Antibody Fv mutations against a Geobacteraceae PilZ domain-containing protein

The target was a PilZ domain-containing protein from Geobacteraceae: MYKEKRNFARLALHAKANIHVDDEMVEAEVENLSMKGVFVTSARKMEIEDKVSVTIYHTLTPQILCDLKAKVVRVTDRGMGLQFEKTLLD

The starting Fv had a heavy chain (HC) and a light chain (LC), each numbered sequentially: VH: EVQLLESGGGLVQPGGSLRLSCAASGFIDIFHAMSWVRQAPGKGLEWVSTIYAVFGKTYDAESVKGRFTISRDNSKNTLYLQMNSLRAEDTAVYYCAKGFPSDKSILASRTFDPWGQGTLVTVSS VL: QSALTQPRSVSGSPGQSVTISCTGTRSDIGGSNYVSWYQQHPGKAPKVIIYDDSNRPSGVPDRFSGSKSGNTASLTISGLQAEDEADYYCSARAGSVILFGGGTKVTVL

Structure prediction before any mutation:
Amino acid sequence: MYKEKRNFARLALHAKANIHVDDEMVEAEVENLSMKGVFVTSARKMEIEDKVSVTIYHTLTPQILCDLKAKVVRVTDRGMGLQFEKTLLD
Amino acid sequence: EVQLLESGGGLVQPGGSLRLSCAASGFIDIFHAMSWVRQAPGKGLEWVSTIYAVFGKTYDAESVKGRFTISRDNSKNTLYLQMNSLRAEDTAVYYCAKGFPSDKSILASRTFDPWGQGTLVTVSS
Amino acid sequence: QSALTQPRSVSGSPGQSVTISCTGTRSDIGGSNYVSWYQQHPGKAPKVIIYDDSNRPSGVPDRFSGSKSGNTASLTISGLQAEDEADYYCSARAGSVILFGGGTKVTVL
């Protein structure tokens, strides 16, 4: 079950992300991405309830996969979970 | 640059099954959605199904839900439509189409370009 | 019945302008839902001519313009030419569903 998704998830997990809050920018890597949110790994973390802008880049080109507003809903040692204000299909 | 070629259409009886293929020339980015859109003879365009491969999500029109299954083999650069329990109203040219890239939202493409040439499915006794 | 309503046909002489309307509900086409327009010549696959309400892909002449106001999108073809004779479809994504208009035949007189 979980192993059969590895190649698909690993392509998503290699995407770069930039997270903007006010005048600050944090470089991060996507670990997992869904229609409703993203978990990124990052040395620097924001605080829960912070509102941010998230730009996720294509893994092989400079194209932007998405650029959405989000809220920090989870913080861990490795990174943070971001919930999109609107789903990717909204 | 990307070109799409549908195949697998033909004449089938009501209640029968048919599998359509869409071969892509060139690299199809797994982040772009792929869709099937059909057009009955002399009629307009009707969306059939979309796959968002990166999320493992598929969405079907109500008229085909439960009967048609979209799938994608990324290693073969090929999109499929499995059509079961076919009805006369499924008679149409079936196009495959690739999500059109947008600078800000390629994951949730809402526009299709390019389209294939179409393959005709005729459901008749 | 199409979820997006278009006139069945419009016509104009060469050099004139024609406008095709595309009307739906607020949830289907209003607000932040974007509209695309496709051109389809007889026997050919559709080709996108407008995306995200008003943008033209590379290679589409600037005589094609799109706009949206409220729940109505419009495609305008100015300086009408013989090759513009085709069927035109509007389209919108409403959530996970893709909608098409019924299509409009443009005739060049």

All structures and changes in binding described here were predicted by computation, and none was measured.

The first step, HC I106A/A108S, was predicted to weaken binding relative to the starting design, which remained the baseline. HC I106, in CDR-H3, had rested against target L65 and shared a backbone hydrogen bond with it, while HC A108 had only grazed target L88. The variant could not be placed reliably on the target. Alanine can make the same backbone bond, so the loss of isoleucine's nonpolar bulk was a plausible cause.

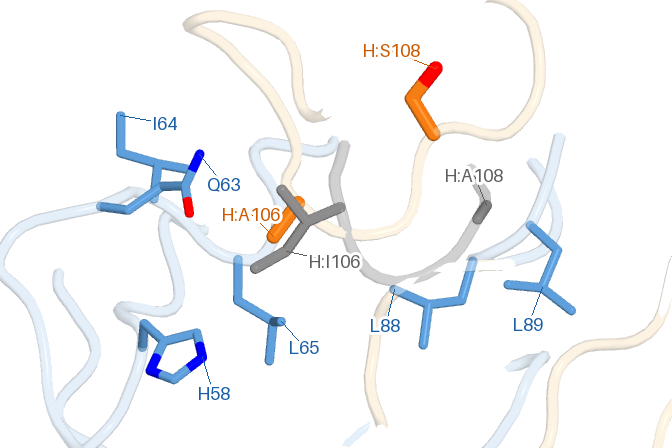
HC I106A/A108S near target H58, L65 and L88, with old side chains in gray, new ones in orange and target residues in blue. Each close-up shows one of several predicted models, with close polar atoms joined by dashes; only those that persist from model to model count as bonds in the text.

HC F31I/A108Y was also expected to be a weaker binder and was dropped. HC F31, in CDR-H1, had lain against target H58 and L65, and no dependable structure showed what replaced those contacts. Isoleucine may have been a poor substitute for a flat ring beside histidine, or tyrosine may have been too bulky at HC position 108.

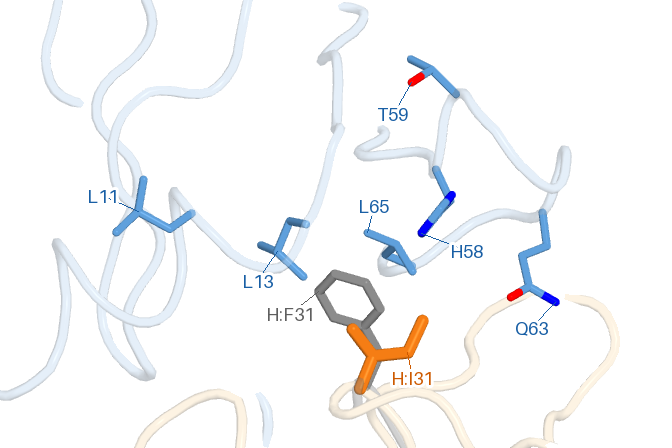
HC F31I beside target L11, L13, H58 and L65.

In step 3, HC A53R/F55S was predicted to be very damaging. HC F55, in CDR-H2, had covered target L33, S34, M35 and L88, whereas HC A53 had made no consistent contact. The variant's binding mode was uncertain, but a small polar serine would probably leave that largely hydrophobic patch uncovered. The new arginine may have added to the cost.

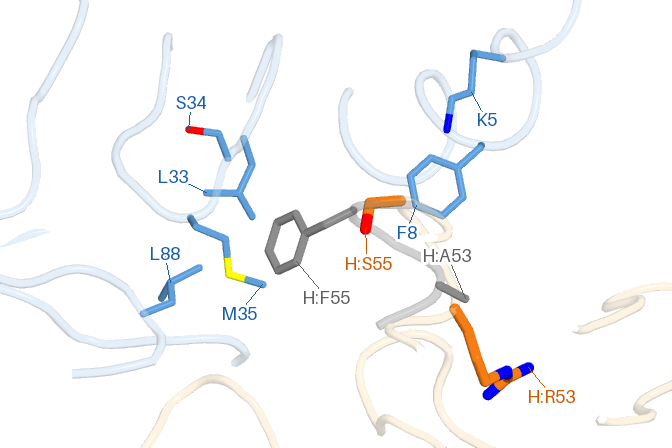
HC A53R/F55S overlaid on the baseline pose, with target F8, L33, M35 and L88.

For HC D29A/F55L, the predicted effect was strongly negative, and no trustworthy pose emerged. Alanine removed the carboxylate of HC D29, a residue that had hydrogen-bonded to target H58. Leucine kept HC position 55 hydrophobic but lacked the broad aromatic face that had met target L33 and M35. Either loss could have been responsible.

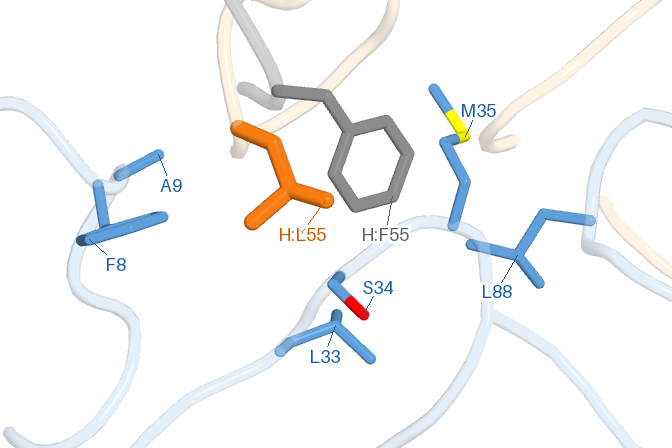
HC F55L among target L33, S34, M35 and L88.

Step 5 combined HC S102K with LC R93L and was predicted to weaken binding greatly. LC R93, in CDR-L3, had leaned on target L89 and hydrogen-bonded to its backbone, and HC S102 had had no regular partner. The new contacts could not be established. A leucine side chain cannot donate a hydrogen bond, which made the LC mutation the more obvious suspect.

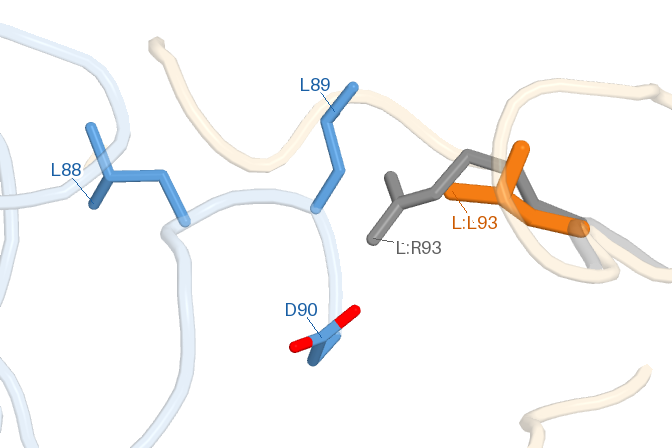
LC R93L superimposed on the baseline pose near target L88, L89 and D90.

HC G56I with LC S32H was predicted to be tolerated, but offered no gain and was not kept. HC position 56 had no lasting contact before or after. LC S32 had brushed target K86 and D90, and the histidine brushed only K86. Elsewhere, HC Y52 lost its contact with target M35 and HC K104 its salt bridge to target D67, suggesting that neither interaction was essential.

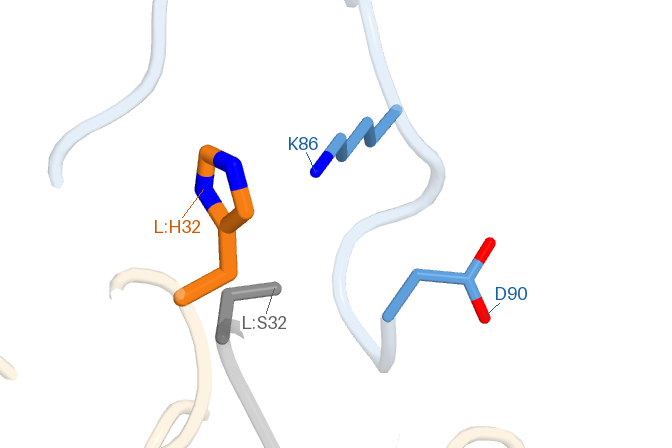
LC S32H next to target K86 and D90.

In step 7, HC F55H/A108Y was expected to be a much weaker binder. Its position on the target was unresolved. Histidine retained a ring at HC position 55, but a smaller, more polar one that probably suited target L33, M35 and L88 less well. That reading fitted the earlier serine and leucine variants, although HC A108Y may also have contributed.

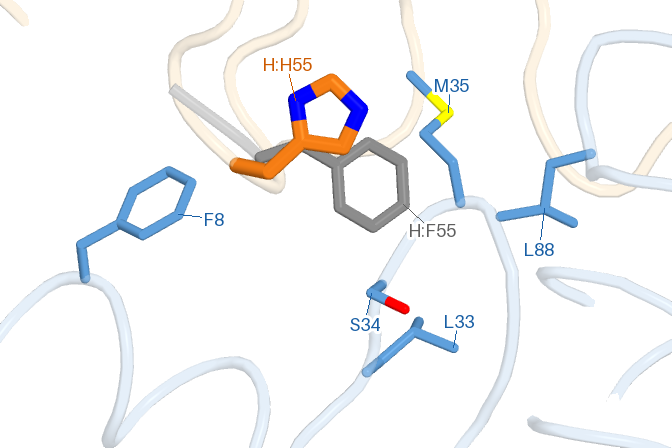
HC F55H laid over the baseline pose, with target L33, S34, M35 and L88.

The predicted effect of HC D103F/L107F was neutral, and the baseline stayed unchanged. Neither residue at HC position 103 engaged the target steadily. HC L107 had touched target L65 and shared a backbone hydrogen bond with it; phenylalanine lost that bond but spread across target L11, L33, L65 and L88. The pose shifted, bringing HC F31 against target L11 and letting HC S105 and R110 hydrogen-bond to the backbone of target L88 and D90, respectively. HC Y59 left target L89, and the salt bridge from HC K104 to target D67 broke. The gains and losses apparently balanced.

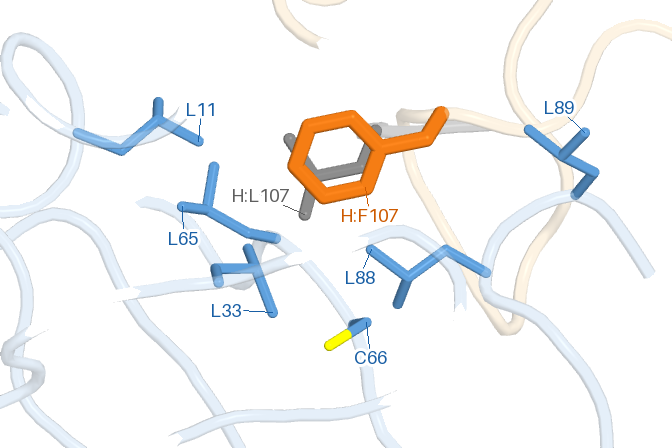
HC L107F among target L11, L33, L65 and L88.

Step 9, HC Y59S/L107A, was predicted to be very harmful. Both mutations shortened side chains that had met target leucines, HC Y59 at L89 and HC L107 at L65. No reliable complex was obtained. Given the tolerance of phenylalanine, HC position 107 may have needed a large hydrophobic residue, though the loss of the tyrosine could not be assessed separately.

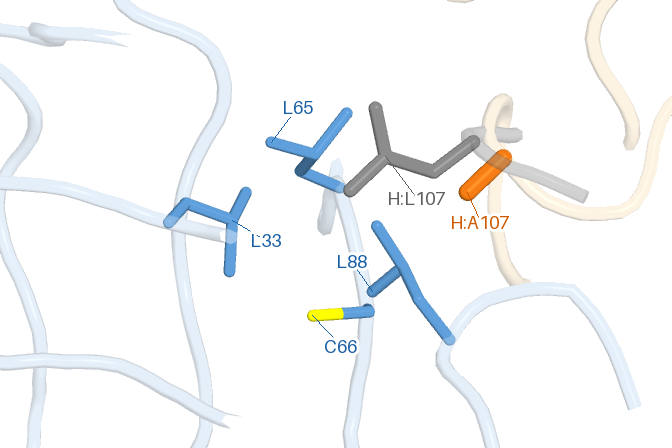
HC L107A with target L33, L65, C66 and L88.

Step 10, HC A33P/A108Q, was predicted to strengthen binding and became the baseline. Where HC A108 had scarcely reached target L88, glutamine lay against target C66 and hydrogen-bonded to the backbone of target D67. A flexible side chain ending in an amide is well suited to the exposed backbone of a strand, which may explain the contrast with the serine and tyrosine variants. HC position 33 had no steady contact as either residue, but proline could have helped by shaping CDR-H1. HC I106 also gained contact with target H58, while HC Y52 parted from target M35 and HC K104 lost its salt bridge to target D67.

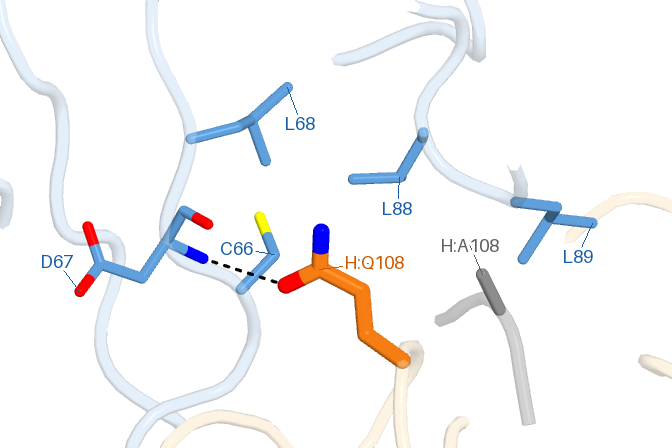
HC A108Q alongside target C66, D67, L68 and L88.

Against this new baseline, HC Y52V with LC R93T was expected to be a far weaker binder. HC Y52 had rested on target L89, and LC R93 had by then been contacting target D90 and hydrogen-bonding to the backbone of both residues. The variant had no convincing pose. Valine and threonine were probably too short to hold this C-terminal end of the target sequence.

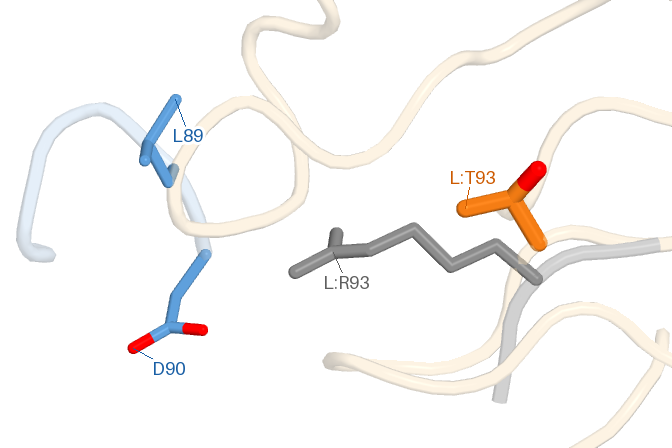
LC R93T overlaid on the baseline pose beside target L89 and D90.

HC F31I/S105T, in step 12, was predicted to be highly damaging. HC F31 had reached target L13, H58 and L65, and isoleucine kept H58 and L65 but lost L13. Threonine at HC position 105 exchanged serine's hydrogen bond to the target L65 backbone for packing against target I64, L65 and C66. HC Q108 gained a hydrogen bond to the target L88 backbone, which evidently did not compensate. The missing ring or the extra bulk against the strand could have been at fault.

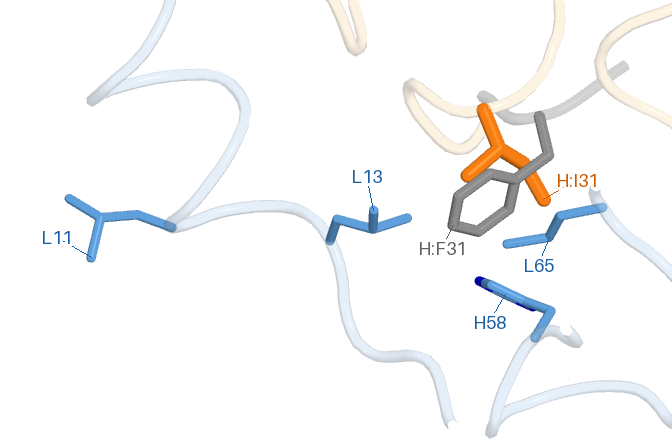
HC F31I facing target L11, L13, H58 and L65.

With HC D29T/F31Y, the predicted effect was again strongly negative. Both original residues had met target H58, and the variant's contacts could not be assigned. Threonine removed the negative charge next to that histidine, while tyrosine added a hydroxyl to a ring that had sat by target L13 and L65. Burying a polar group among leucines may have been costly.

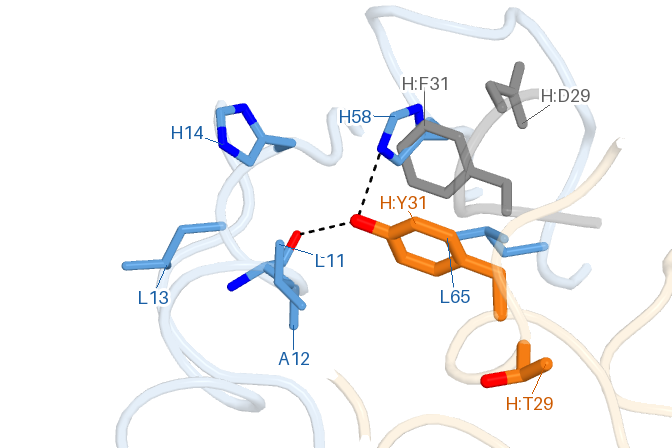
HC D29T/F31Y near target L11, L13, H58 and L65.

Step 14, HC D29N/I106V, was predicted to weaken binding severely. HC D29 had hydrogen-bonded to target H58. HC I106 had fitted against target H58, Q63 and L65 while its backbone paired with that of target I64 and L65. Both mutations were conservative, and without a reliable pose the size of the effect went unexplained. The charge of aspartate or the full length of isoleucine may have mattered.

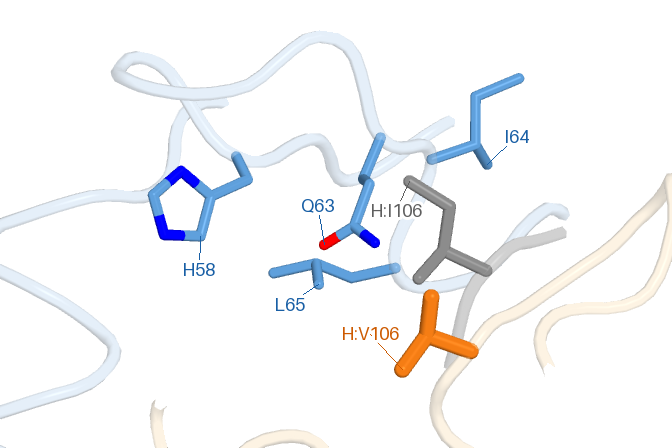
HC I106V with target H58, Q63, I64 and L65.

HC H32Y/S105G was predicted to be advantageous and was carried forward along with HC A33P/A108Q. HC H32 had lacked a stable partner, whereas the longer tyrosine hydrogen-bonded to target Q63. Glycine gave up serine's bond to the target L65 backbone and only skimmed target I64, L65 and C66. HC I106 also lost contact with target Q63, and LC R93 its bond to the target L89 backbone. The tyrosine's bond may have outweighed these losses, or glycine may have let CDR-H3 settle more easily against the strand.

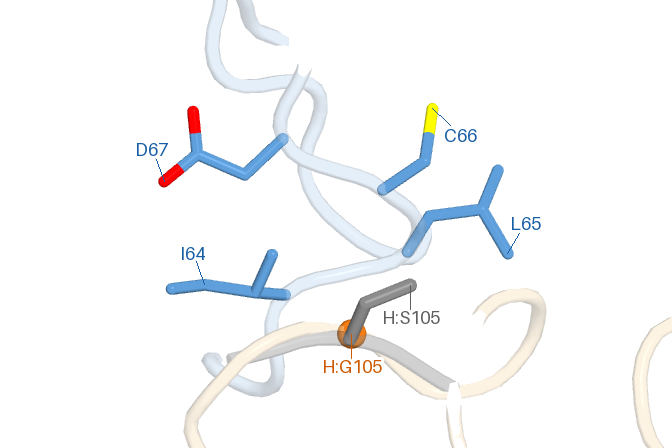
HC S105G alongside target I64, L65, C66 and D67.

In step 16, HC G105L with LC G95I was predicted to be very harmful relative to the updated baseline. Leucine pressed against target I64 and C66, and HC I106 regained target Q63. LC G95 had lightly touched target L89 and D90, but isoleucine made no consistent contact. The contacts alone did not account for the result. Either glycine may have provided room or a backbone shape that a bulky residue could not.

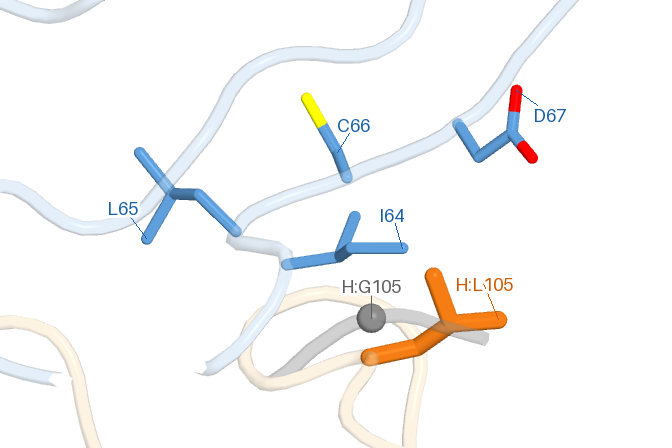
HC G105L beside target I64, L65, C66 and D67.

HC F31W/K57F was expected to be a weaker binder. Tryptophan kept the contacts of HC F31 with target L11, L13, H58 and L65 and added target L33. At HC position 57, phenylalanine retained target L89 but traded target M35 for F8. LC R93 recovered its bond to the target L89 backbone and its packing with target D90, while HC I106 stopped packing against target L65. The larger ring may have gained its reach at the expense of that central contact.

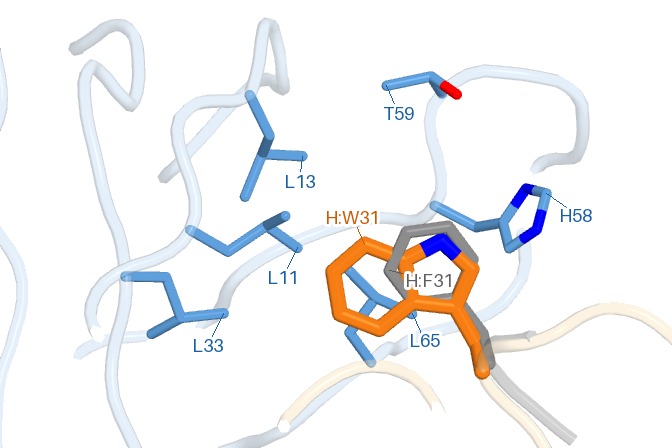
HC F31W among target L11, L13, L33, H58 and L65.

For HC F31Y/Y52P, the predicted effect was negative and large, and the complex could not be modelled with confidence. Tyrosine again brought a hydroxyl to a position flanked by target leucines. Proline removed the ring that had met target L89 and may also have distorted CDR-H2, so neither mutation could be singled out.

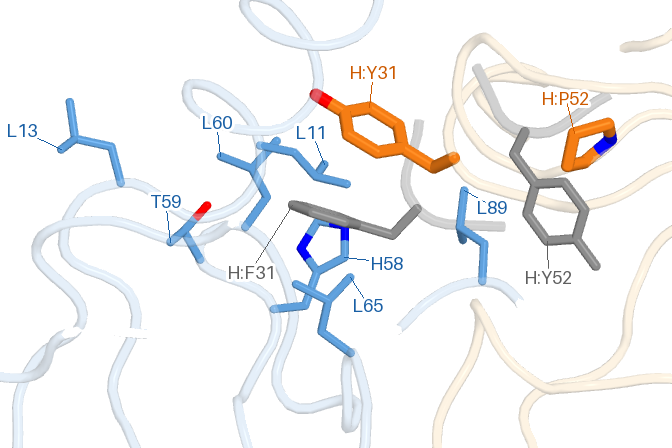
HC F31Y/Y52P with target L11, L13, H58, L65 and L89.

The best design was the one from step 15, carrying HC H32Y/A33P/S105G/A108Q and an unchanged LC. It was expected to be a much stronger binder than the starting Fv, and its interface was modelled with moderate confidence. Its sequence was: VH: EVQLLESGGGLVQPGGSLRLSCAASGFIDIFYPMSWVRQAPGKGLEWVSTIYAVFGKTYDAESVKGRFTISRDNSKNTLYLQMNSLRAEDTAVYYCAKGFPSDKGILQSRTFDPWGQGTLVTVSS VL: QSALTQPRSVSGSPGQSVTISCTGTRSDIGGSNYVSWYQQHPGKAPKVIIYDDSNRPSGVPDRFSGSKSGNTASLTISGLQAEDEADYYCSARAGSVILFGGGTKVTVL

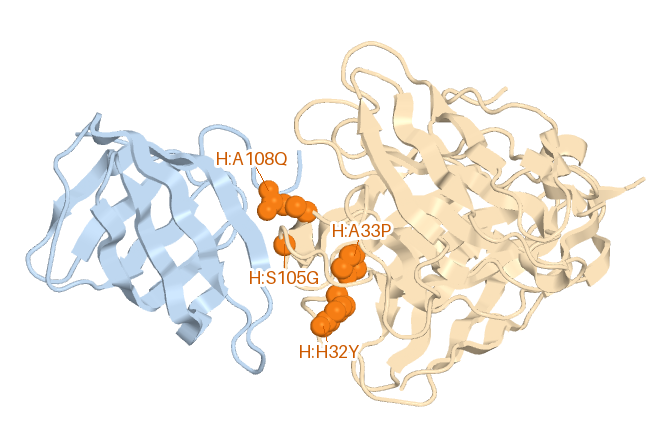
The whole final complex, with the target in pale blue, the binder in pale orange and side chains that differ from the start as orange spheres.

Overall, the predictions favored a CDR-H3 running along target I64 to L68, with HC I106 and L107 supplying backbone hydrogen bonds and hydrophobic cover for target L65. They favored isoleucine at HC position 106, a large nonpolar residue at 107, glutamine at 108 to reach the target D67 backbone, and glycine at 105. In CDR-H1, the preferred set was HC D29 bonded to target H58, HC F31 among target L11, L13, H58 and L65, and HC Y32 bonded to target Q63, followed by HC P33. On the neighboring surface, HC F55 covered the patch around target L33 and M35, and HC Y52, K57 and Y59 surrounded target L89. HC R110 and LC R93 donated hydrogen bonds to the backbone of target L89 and D90, respectively.

The predictions argued against replacing HC F31 or F55, even with another aromatic residue, and against removing the acid at HC position 29. They also disfavored shortening HC Y52, Y59, I106, L107 or LC R93, adding bulk at HC position 105, and placing tyrosine at HC position 108. The salt bridge to target D67 appeared dispensable, and extra hydrophobic contact did not by itself improve predicted binding. Because every step changed two residues, each single-position preference remained an inference.